# Binder design against a perlucin-like protein

The target was the perlucin-like protein of the oyster *Crassostrea virginica*, possibly a single domain of it.

Target sequence: MCKPGWLKHERHCYFFNQTGNTWMNARTTCEENGGSLASIRSSEENSWIVNTFLPPWNSSLCSPEWWNCCQCWIGGNDMYEEGTFTWTSDNNTFGFVNWYPYEPSDTNNQDCVSICRDGHWADCSCGRVWPYICKAPTI

Starting design, the first working design: PDFRDPAVAEAFIDRLMADPDTQAILAENGISDDDARELFRLAADVADDPNSDAANSAFMTFVHKLGGKHGNFDAINELGRVFDRLAAQ

Here is the predicted structure of the unmutated complex.
């Protein structure tokens, strides 16, 4: 069972905020609502999130810049230890990954993970304002 | 331009490569002519079918490859501006 406005998938509840925020503020908002920025643990979960929440490629919700991939924040980050990515939900390293080739970058201060419309991940500056996805256990 | 026609798309890419702004961006950033042509070709594929998952994913994959290789995503946006300018003519 999920709170109003949250969508159930398998044993979890998900919330999509299309207005967006910085990664840190999105993290705080998810936690204040009983969840965390989403962890993604399998290719099936990854595909479901993309198909359910992410805007279409040609959406006005996407920036027109050529490097923009209609992305949303998820809970991956290496803020605790540079180069070691963990999920905010449990502070564990990733099992399943879906990075673009050449990602994550070795650039300092690219500590936060976004998921793109094609399902691949990139690390990005945490100060960017993007839509985000919260995940919580069912109640 | 009608990017569905391969000859039109190739002629457009030739115009992009000949543009002085393109050449300046490539020289300033060490981007090869082959990489620039591939970027423009993938962009033309997206322009032909903007909602194609295959076209957009191929474009984004190459954008991240090129941005990682050169450490400069701003150069890719500048090339995008040249593309858009010439496409509007």

Structures and the direction of every binding change were predicted by computation; none was confirmed by measurement.

## Phe59→Tyr/Met60→Glu

Both positions lie on the binder's helix 4. Phe59 packed on the target's Trp66, and Met60 lay against Trp57, Asn68, Cys69 and Tyr100. Relative to the working design, Phe59→Tyr/Met60→Glu was predicted to bind about the same, and it was not carried forward. Tyr59 stayed on Trp66 and added a hydrogen bond to its backbone, while Glu60 lost Asn68. Binder Asp84 gained contact with Trp66, and Leu39 lost it. The new polar contacts may have offset the lost nonpolar ones.

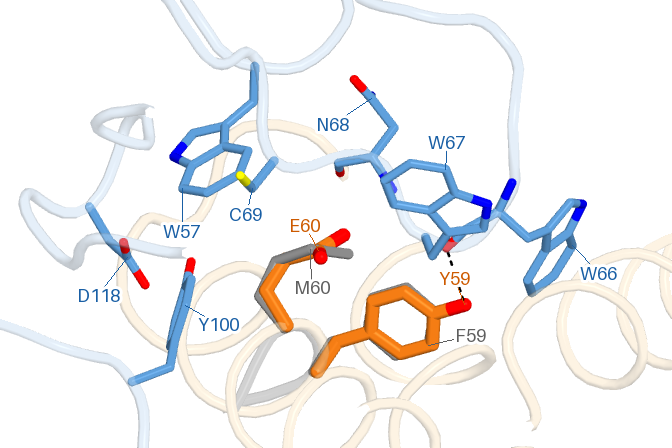
Phe59→Tyr and Met60→Glu near target residues Trp57, Trp66, Cys69 and Tyr100, with the old side chains in gray, the new ones in orange and the target's residues in blue. Only one of the repeated predictions is pictured each time, with dashes for its possible hydrogen bonds; some don't hold up in repeat predictions, and the text doesn't count them.

## Thr61→Leu/Phe83→Val

Thr61, on helix 4, packed on the target's Pro101; Phe83, on helix 5, packed on Trp66. The Thr61→Leu/Phe83→Val variant was predicted to bind the target about as well as the working design, which stayed unchanged. Leu61 reached Tyr100 as well as Pro101, and Val83 kept its place on Trp66. Binder Ser57, however, lost its hydrogen bond to the target's Asp118. The larger nonpolar side chain at 61 may have compensated for that loss.

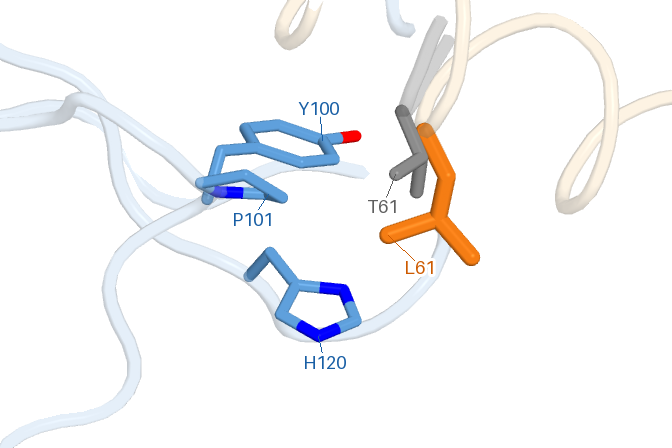
Thr61→Leu near target residues Tyr100 and Pro101.

## Asp53→Tyr/Phe83→Leu

Asp53, on helix 4, made a hydrogen bond to the target's Trp57, and Phe83 packed on Trp66. Asp53→Tyr/Phe83→Leu was predicted to render the binder less potent at binding the target, so neither mutation was kept. Tyr53 only grazed Trp57 and Arg117. Leu83 still packed on Trp66, but two binder neighbors lost contacts: Val63 with Trp67, and Asn77 with Glu65. Losing the hydrogen bond from the small, charged Asp53 is a plausible contributor, though the paired change at 83 leaves this unproven.

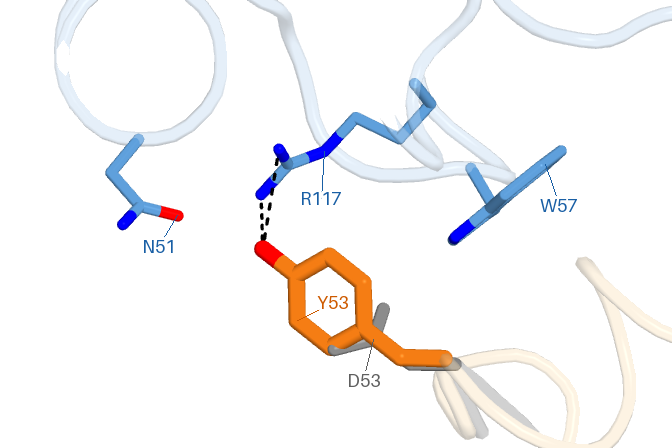
Asp53→Tyr near target residues Trp57 and Arg117.

## Phe73→Trp/Asn77→Asp/Phe83→Ile

All three positions lie on helix 5. Phe73 packed on the target's Trp67 and Phe83 on Trp66, while Asn77 packed on Glu65 and hydrogen-bonded to the backbone of Trp66. What was modelled here was Phe73→Trp/Asn77→Asp/Phe83→Ile, and it appeared to leave predicted binding unaffected; the working design stood. All three new residues kept the old contacts, and Asp77 added a hydrogen bond to Trp67. Binder Leu39 and Ile76 both came away from Trp66, which may have canceled that gain.

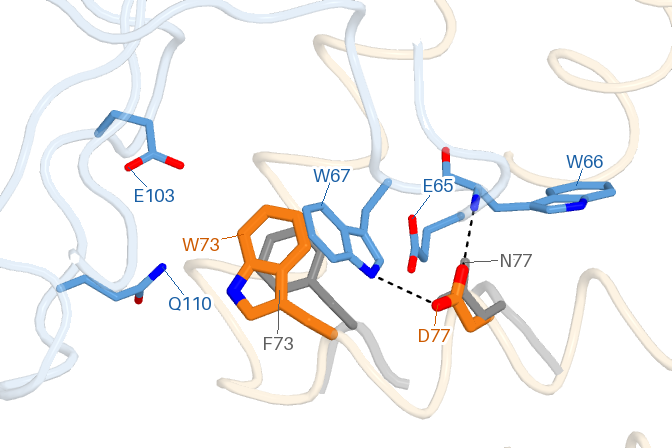
Phe73→Trp and Asn77→Asp near target residues Glu65, Trp66 and Trp67.

## Asn56→Phe/Lys65→Leu/Gly80→Phe

On helix 4, Asn56 packed on the target's Trp57 and Lys65 on Tyr102. Gly80, on helix 5, came only marginally close to Trp66. For the Asn56→Phe/Lys65→Leu/Gly80→Phe variant, the interface with the target was predicted to bind worse, and the mutations were dropped. Phe56 covered Trp57 and Cys69, Leu65 moved from Tyr102 to Pro101, and Phe80 packed on Trp66. Binder Asp53 even gained a salt bridge with Arg117. Yet Leu39, Met60 and Val63 each lost a tryptophan contact, perhaps because the bulky new side chains crowded them.

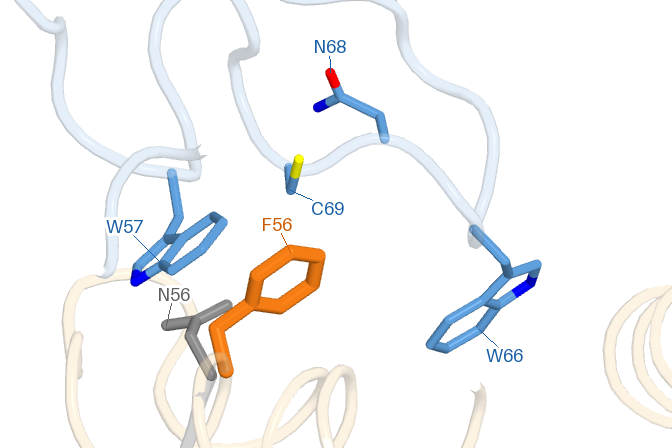
Asn56→Phe near target residues Trp57 and Cys69.

## Asn56→Val/Ser57→Ala

These neighbors on helix 4 faced different target residues: Asn56 packed on Trp57, while Ser57 packed on Asp118 and hydrogen-bonded to it. With Asn56→Val/Ser57→Ala introduced, the predicted verdict for binding was impairment, and a large one. The working design was retained. The model could not place either new residue reliably against the target, so there were no contacts to compare. One certain difference is that alanine lacks the hydroxyl serine had offered Asp118; its loss may have mattered, but the two mutations were not separated.

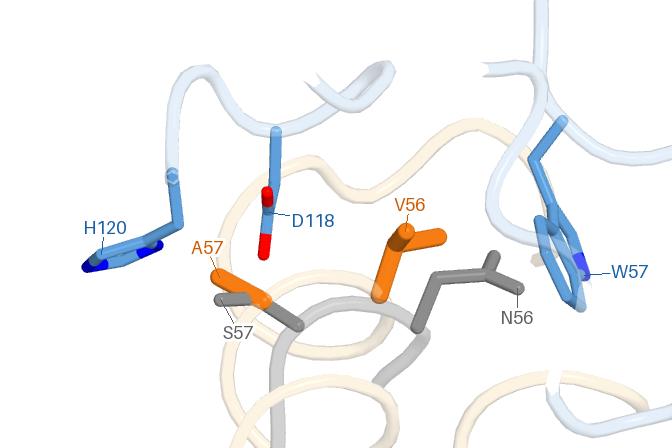
Asn56→Val and Ser57→Ala near target residues Trp57 and Asp118.

## Ser57→Thr/Phe73→Leu

Ser57 again started with its hydrogen bond and packing on the target's Asp118, and Phe73 with its packing on Trp67. Relative to the working design, Ser57→Thr/Phe73→Leu was predicted to bind better, and both mutations were carried forward. Thr57, which also has a hydroxyl, kept the hydrogen bond to Asp118. Leu73 stayed on Trp67 and added a hydrogen bond from its own backbone. Binder Asn77 gained a hydrogen bond to Trp67, and His64 packed on Glu103. These added polar contacts may explain the gain, which belongs to the pair.

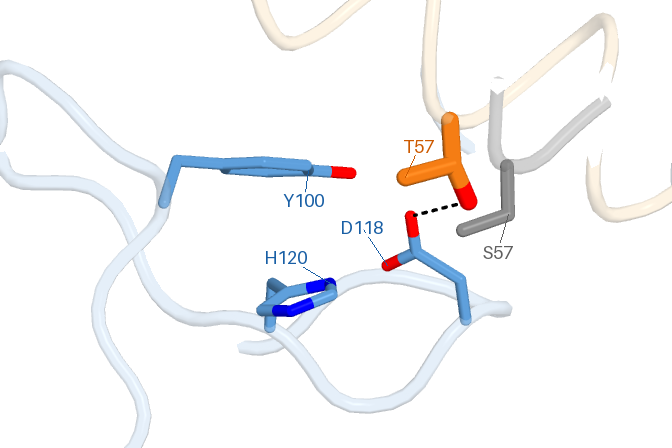
Ser57→Thr near target residues Asp118 and His120.

## Phe59→Tyr/Met60→Phe/Gly80→Val

In the updated working design, Phe59 packed on the target's Trp66 and Trp67, and Met60 on Trp67, Cys69 and Tyr100; Gly80 was only at the edge of Trp66. The Phe59→Tyr/Met60→Phe/Gly80→Val variant was predicted to bind the target far worse and was set aside. Phe60 touched more of the target than Met60 had, adding Trp57, Trp66 and Asn68. Tyr59 hydrogen-bonded to the backbone of Trp66, and Val80 packed on that residue. Meanwhile, Leu39 lost Trp66, and Val63 and Leu73 lost Trp67. Added bulk at 60 and 80 may have displaced these neighbors.

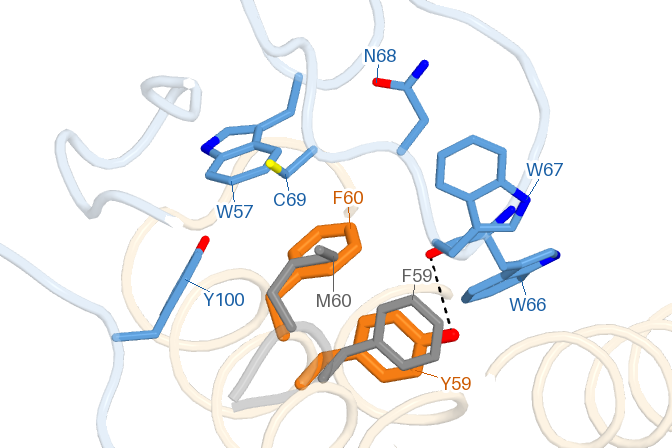
Phe59→Tyr and Met60→Phe near target residues Trp57, Trp66, Trp67 and Tyr100.

## Leu39→Val/Leu73→Met/Phe83→Leu

Leu39, on helix 3, and Phe83, on helix 5, both packed on the target's Trp66. Leu73 packed on Trp67 and held it with a backbone hydrogen bond. Leu39→Val/Leu73→Met/Phe83→Leu was predicted to render the binder less potent at binding the target, and the working design did not change. Each new residue still packed on its old partner, but the backbone hydrogen bond at 73 disappeared. Binder Ile76 also lost Trp66, and Pro50 lost Asn58. The smaller side chains at 39 and 83 may have covered Trp66 less well.

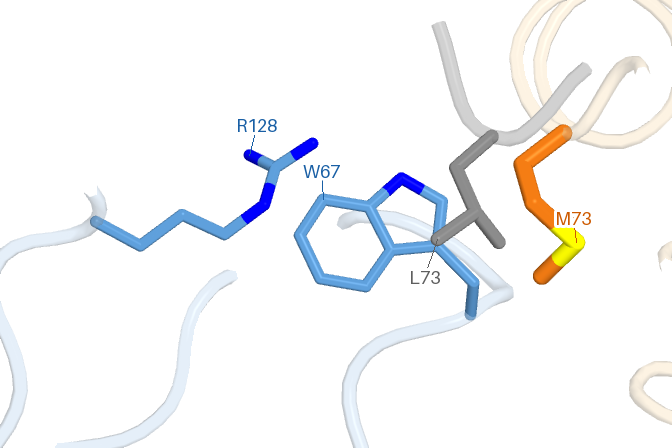
Leu73→Met near target residues Trp67 and Arg128.

## Leu73→Phe/Asn77→His

Leu73 had its packing and backbone hydrogen bond on the target's Trp67. Asn77 packed on Glu65 and Trp67, with hydrogen bonds to Trp67 and to the backbone of Trp66. What was modelled here was Leu73→Phe/Asn77→His, and it appeared to impair predicted binding to the target; both mutations were discarded. Phe73 and His77 kept only glancing contact with the target, and Pro50 lost Asn58. The loss of hydrogen bonds at both positions is a likely reason, without showing which mutation cost more.

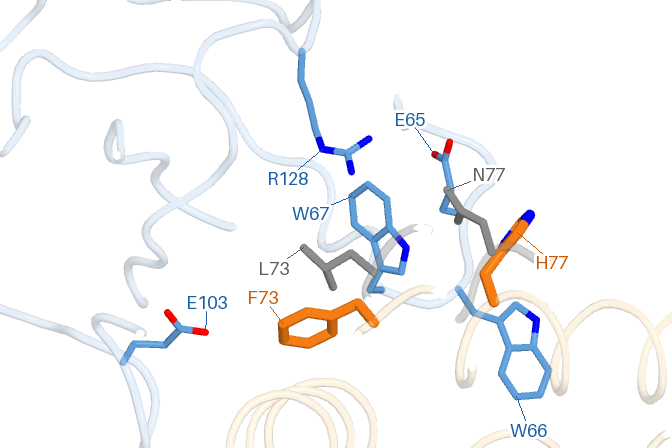
Leu73→Phe and Asn77→His near target residues Glu65, Trp66 and Trp67.

## Ala43→Gly/Gly67→Asn

Ala43, on helix 3, packed on the target's Trp66. Gly67, on helix 4, had no lasting contact with the target. For the Ala43→Gly/Gly67→Asn variant, the interface with the target was predicted to bind better, and both mutations joined the working design. Gly43 made only slight contact with Trp66, Asn67 came just within reach of Thr107 and Gln110, and Asn77 lost its hydrogen bond to Trp67. These contacts do not explain the improvement.

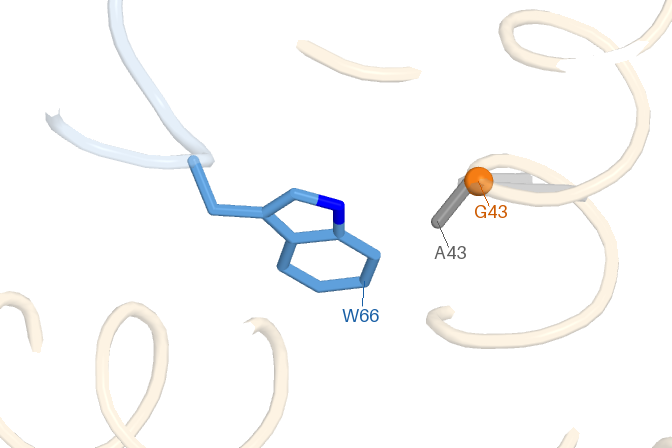
Ala43→Gly near target residue Trp66.

## Thr57→Ser/Leu73→Phe

This pair restored the starting residues at both positions. Thr57 hydrogen-bonded to the target's Asp118; Leu73 packed on Trp67 and hydrogen-bonded to it through its backbone. With Thr57→Ser/Leu73→Phe introduced, the predicted verdict for binding was impairment, and Thr57 and Leu73 stayed. Ser57 kept the hydrogen bond and packed on Asp118, while Phe73 kept only the packing on Trp67. Phe40 and Met60 gained contacts, but Ile76 lost both Trp66 and Trp67. The missing backbone hydrogen bond and the loss at Ile76 may have outweighed those gains.

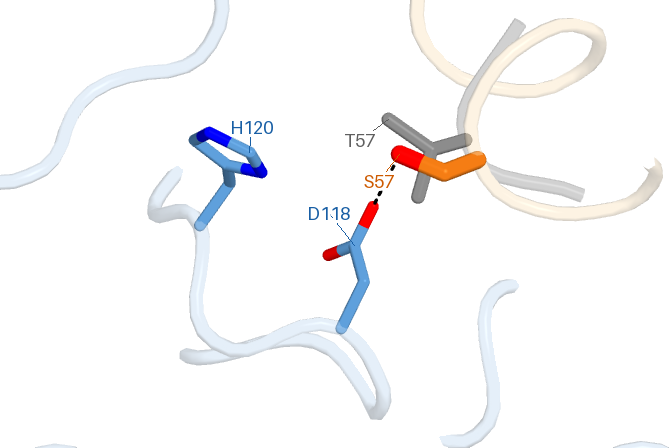
Thr57→Ser near target residues Asp118 and His120.

## Phe40→Met/Leu73→Ala

Phe40, on helix 3, was only lightly in contact with the target's Trp66, whereas Leu73 had its packing and backbone hydrogen bond on Trp67. Relative to the working design, Phe40→Met/Leu73→Ala was predicted to bind about the same, and it was not adopted. Met40 was as marginal as Phe40, and Ala73 packed on Trp67 without the hydrogen bond. Elsewhere, binder Arg81 formed a salt bridge with Glu65, and Asn77 hydrogen-bonded to the backbone of Trp67. These new polar contacts may have balanced the loss at 73.

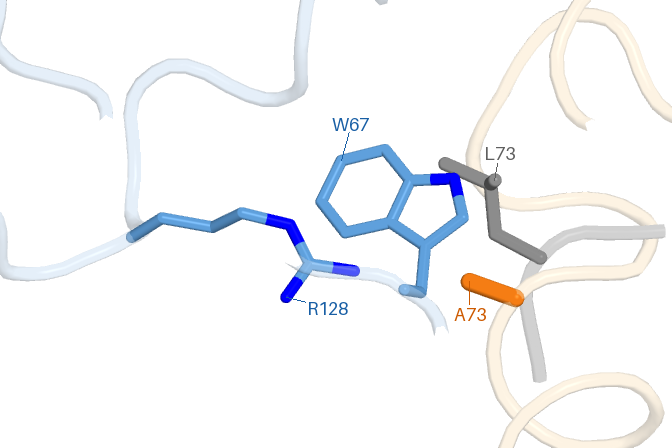
Leu73→Ala near target residues Trp67 and Arg128.

## Asn67→Tyr/Ile76→Val

Asn67 came just within reach of the target's Thr107 and Gln110, and Ile76, on helix 5, packed on Trp66 and Trp67. The Asn67→Tyr/Ile76→Val variant was predicted to bind the target worse, so the working design kept Asn67 and Ile76. Tyr67 made more contacts than Asn67, packing on Ser105 and hydrogen-bonding to Thr107 and Gln110. Val76, however, reached only Trp66, and Leu73 lost its backbone hydrogen bond to Trp67. The shorter side chain at 76 may have weakened the contact with Trp67.

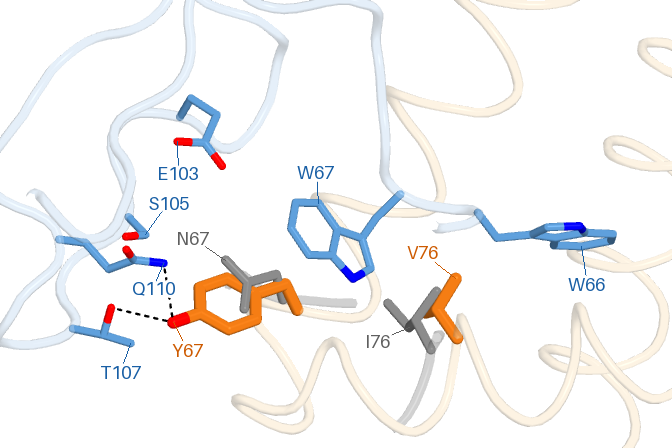
Asn67→Tyr and Ile76→Val near target residues Trp66, Trp67, Ser105, Thr107 and Gln110.

## Thr61→Ile/Lys69→Asn/Asn77→Asp

Thr61 packed on the target's Pro101, and Asn77 packed on Glu65 and hydrogen-bonded to the backbone of Trp66. Lys69, near the end of helix 4, had no lasting target contact. Thr61→Ile/Lys69→Asn/Asn77→Asp was predicted to render the binder more potent at binding the target, and all three mutations were carried forward. Ile61 packed on Tyr102 as well as Pro101, Asp77 kept both of Asn77's contacts, and Asn69 remained without a partner. The larger nonpolar side chain at 61 may have helped, but the three effects were not separated.

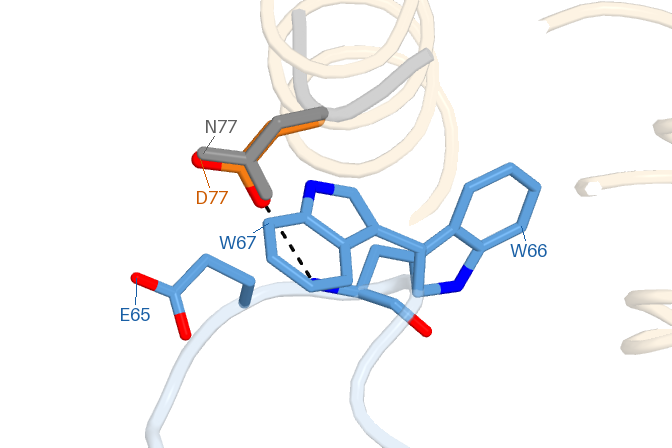
Asn77→Asp near target residues Glu65, Trp66 and Trp67.

## Ala24→Arg/Ala87→Leu

Ala24, on helix 2, and Ala87, near the end of helix 5, both lay away from the target and had no lasting contact with it. What was modelled here was Ala24→Arg/Ala87→Leu, and it appeared to leave predicted binding to the target unaffected; neither mutation was adopted. Arg24 and Leu87 found no target partner either, which fits the unchanged prediction.

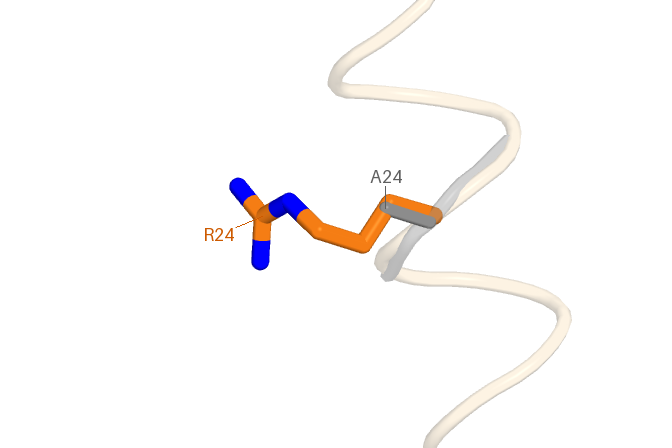
Ala24→Arg on helix 2, with no target residue close enough to be drawn.

## Phe40→Tyr/His64→Ile/Leu73→Gln

Phe40 packed on the target's Trp66. His64, on helix 4, packed on Tyr100 and Glu103 and hydrogen-bonded to Glu103, and Leu73 held Trp67 as before. For the Phe40→Tyr/His64→Ile/Leu73→Gln variant, the interface with the target was predicted to bind worse, and the working design was left as it was. Tyr40 stayed on Trp66, Ile64 spread over Trp67, Tyr100, Tyr102 and Glu103, and Gln73 packed on Trp67 and hydrogen-bonded to Arg128. Met60 and Ile76 both lost Trp67. Isoleucine's side chain cannot hydrogen-bond to Glu103, a plausible part of the cost.

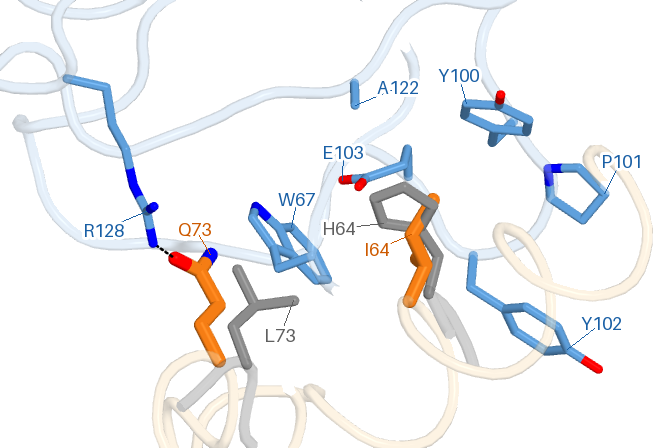
His64→Ile and Leu73→Gln near target residues Trp67, Tyr100, Glu103 and Arg128.

## The resulting design

The best design overall was the working design carrying Ser57→Thr, Phe73→Leu, Ala43→Gly, Gly67→Asn, Thr61→Ile, Lys69→Asn and Asn77→Asp. It was predicted to bind far better than the starting design, with a confidently modelled interface.

Sequence of the best design: PDFRDPAVAEAFIDRLMADPDTQAILAENGISDDDARELFRLGADVADDPNSDAANTAFMIFVHKLNGNHGNLDAIDELGRVFDRLAAQ

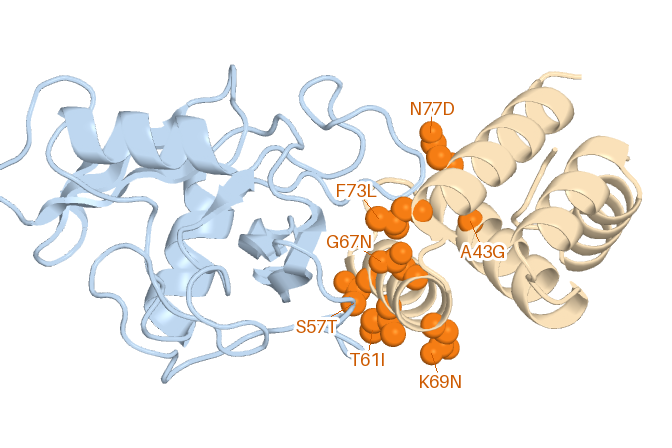
The whole complex, with the target in pale blue, the binder in pale orange and the side chains that differ from the starting design as orange spheres.

## What this target wants from a binder

The predictions favored a nonpolar surface over the target's Trp66 and Trp67, built from Leu39, Phe40, Phe59, Val63, Leu73, Ile76 and Phe83. At 73, leucine combined packing with a backbone hydrogen bond. Returning to phenylalanine came out worse in two different pairs, though alanine with Phe40→Met was neutral. At 83, no smaller side chain accompanied a gain. Methionine suited 60 better than phenylalanine in the combinations tried, while glutamate, paired with Phe59→Tyr, was neutral.

Polar side chains were favored around this surface: Asp53 and Asn56 at Trp57, a hydroxyl at 57 for Asp118, and His64 for Glu103. At 77, asparagine or aspartate could reach the backbone of Trp66; histidine did not in the one combination tried. A nonpolar residue at 61 suited Pro101 and the neighboring tyrosines, with isoleucine part of a gain and leucine part of a neutral result.

The predictions advised against bulk at Gly80, since both larger residues there came in combinations that scored worse, and against trading polar residues at 53, 56 and 64 for larger or nonpolar ones. More contacts did not guarantee a better prediction: Phe60 and Tyr67 both added them in designs that fell behind. Most mutations were tested together, so these preferences remain provisional.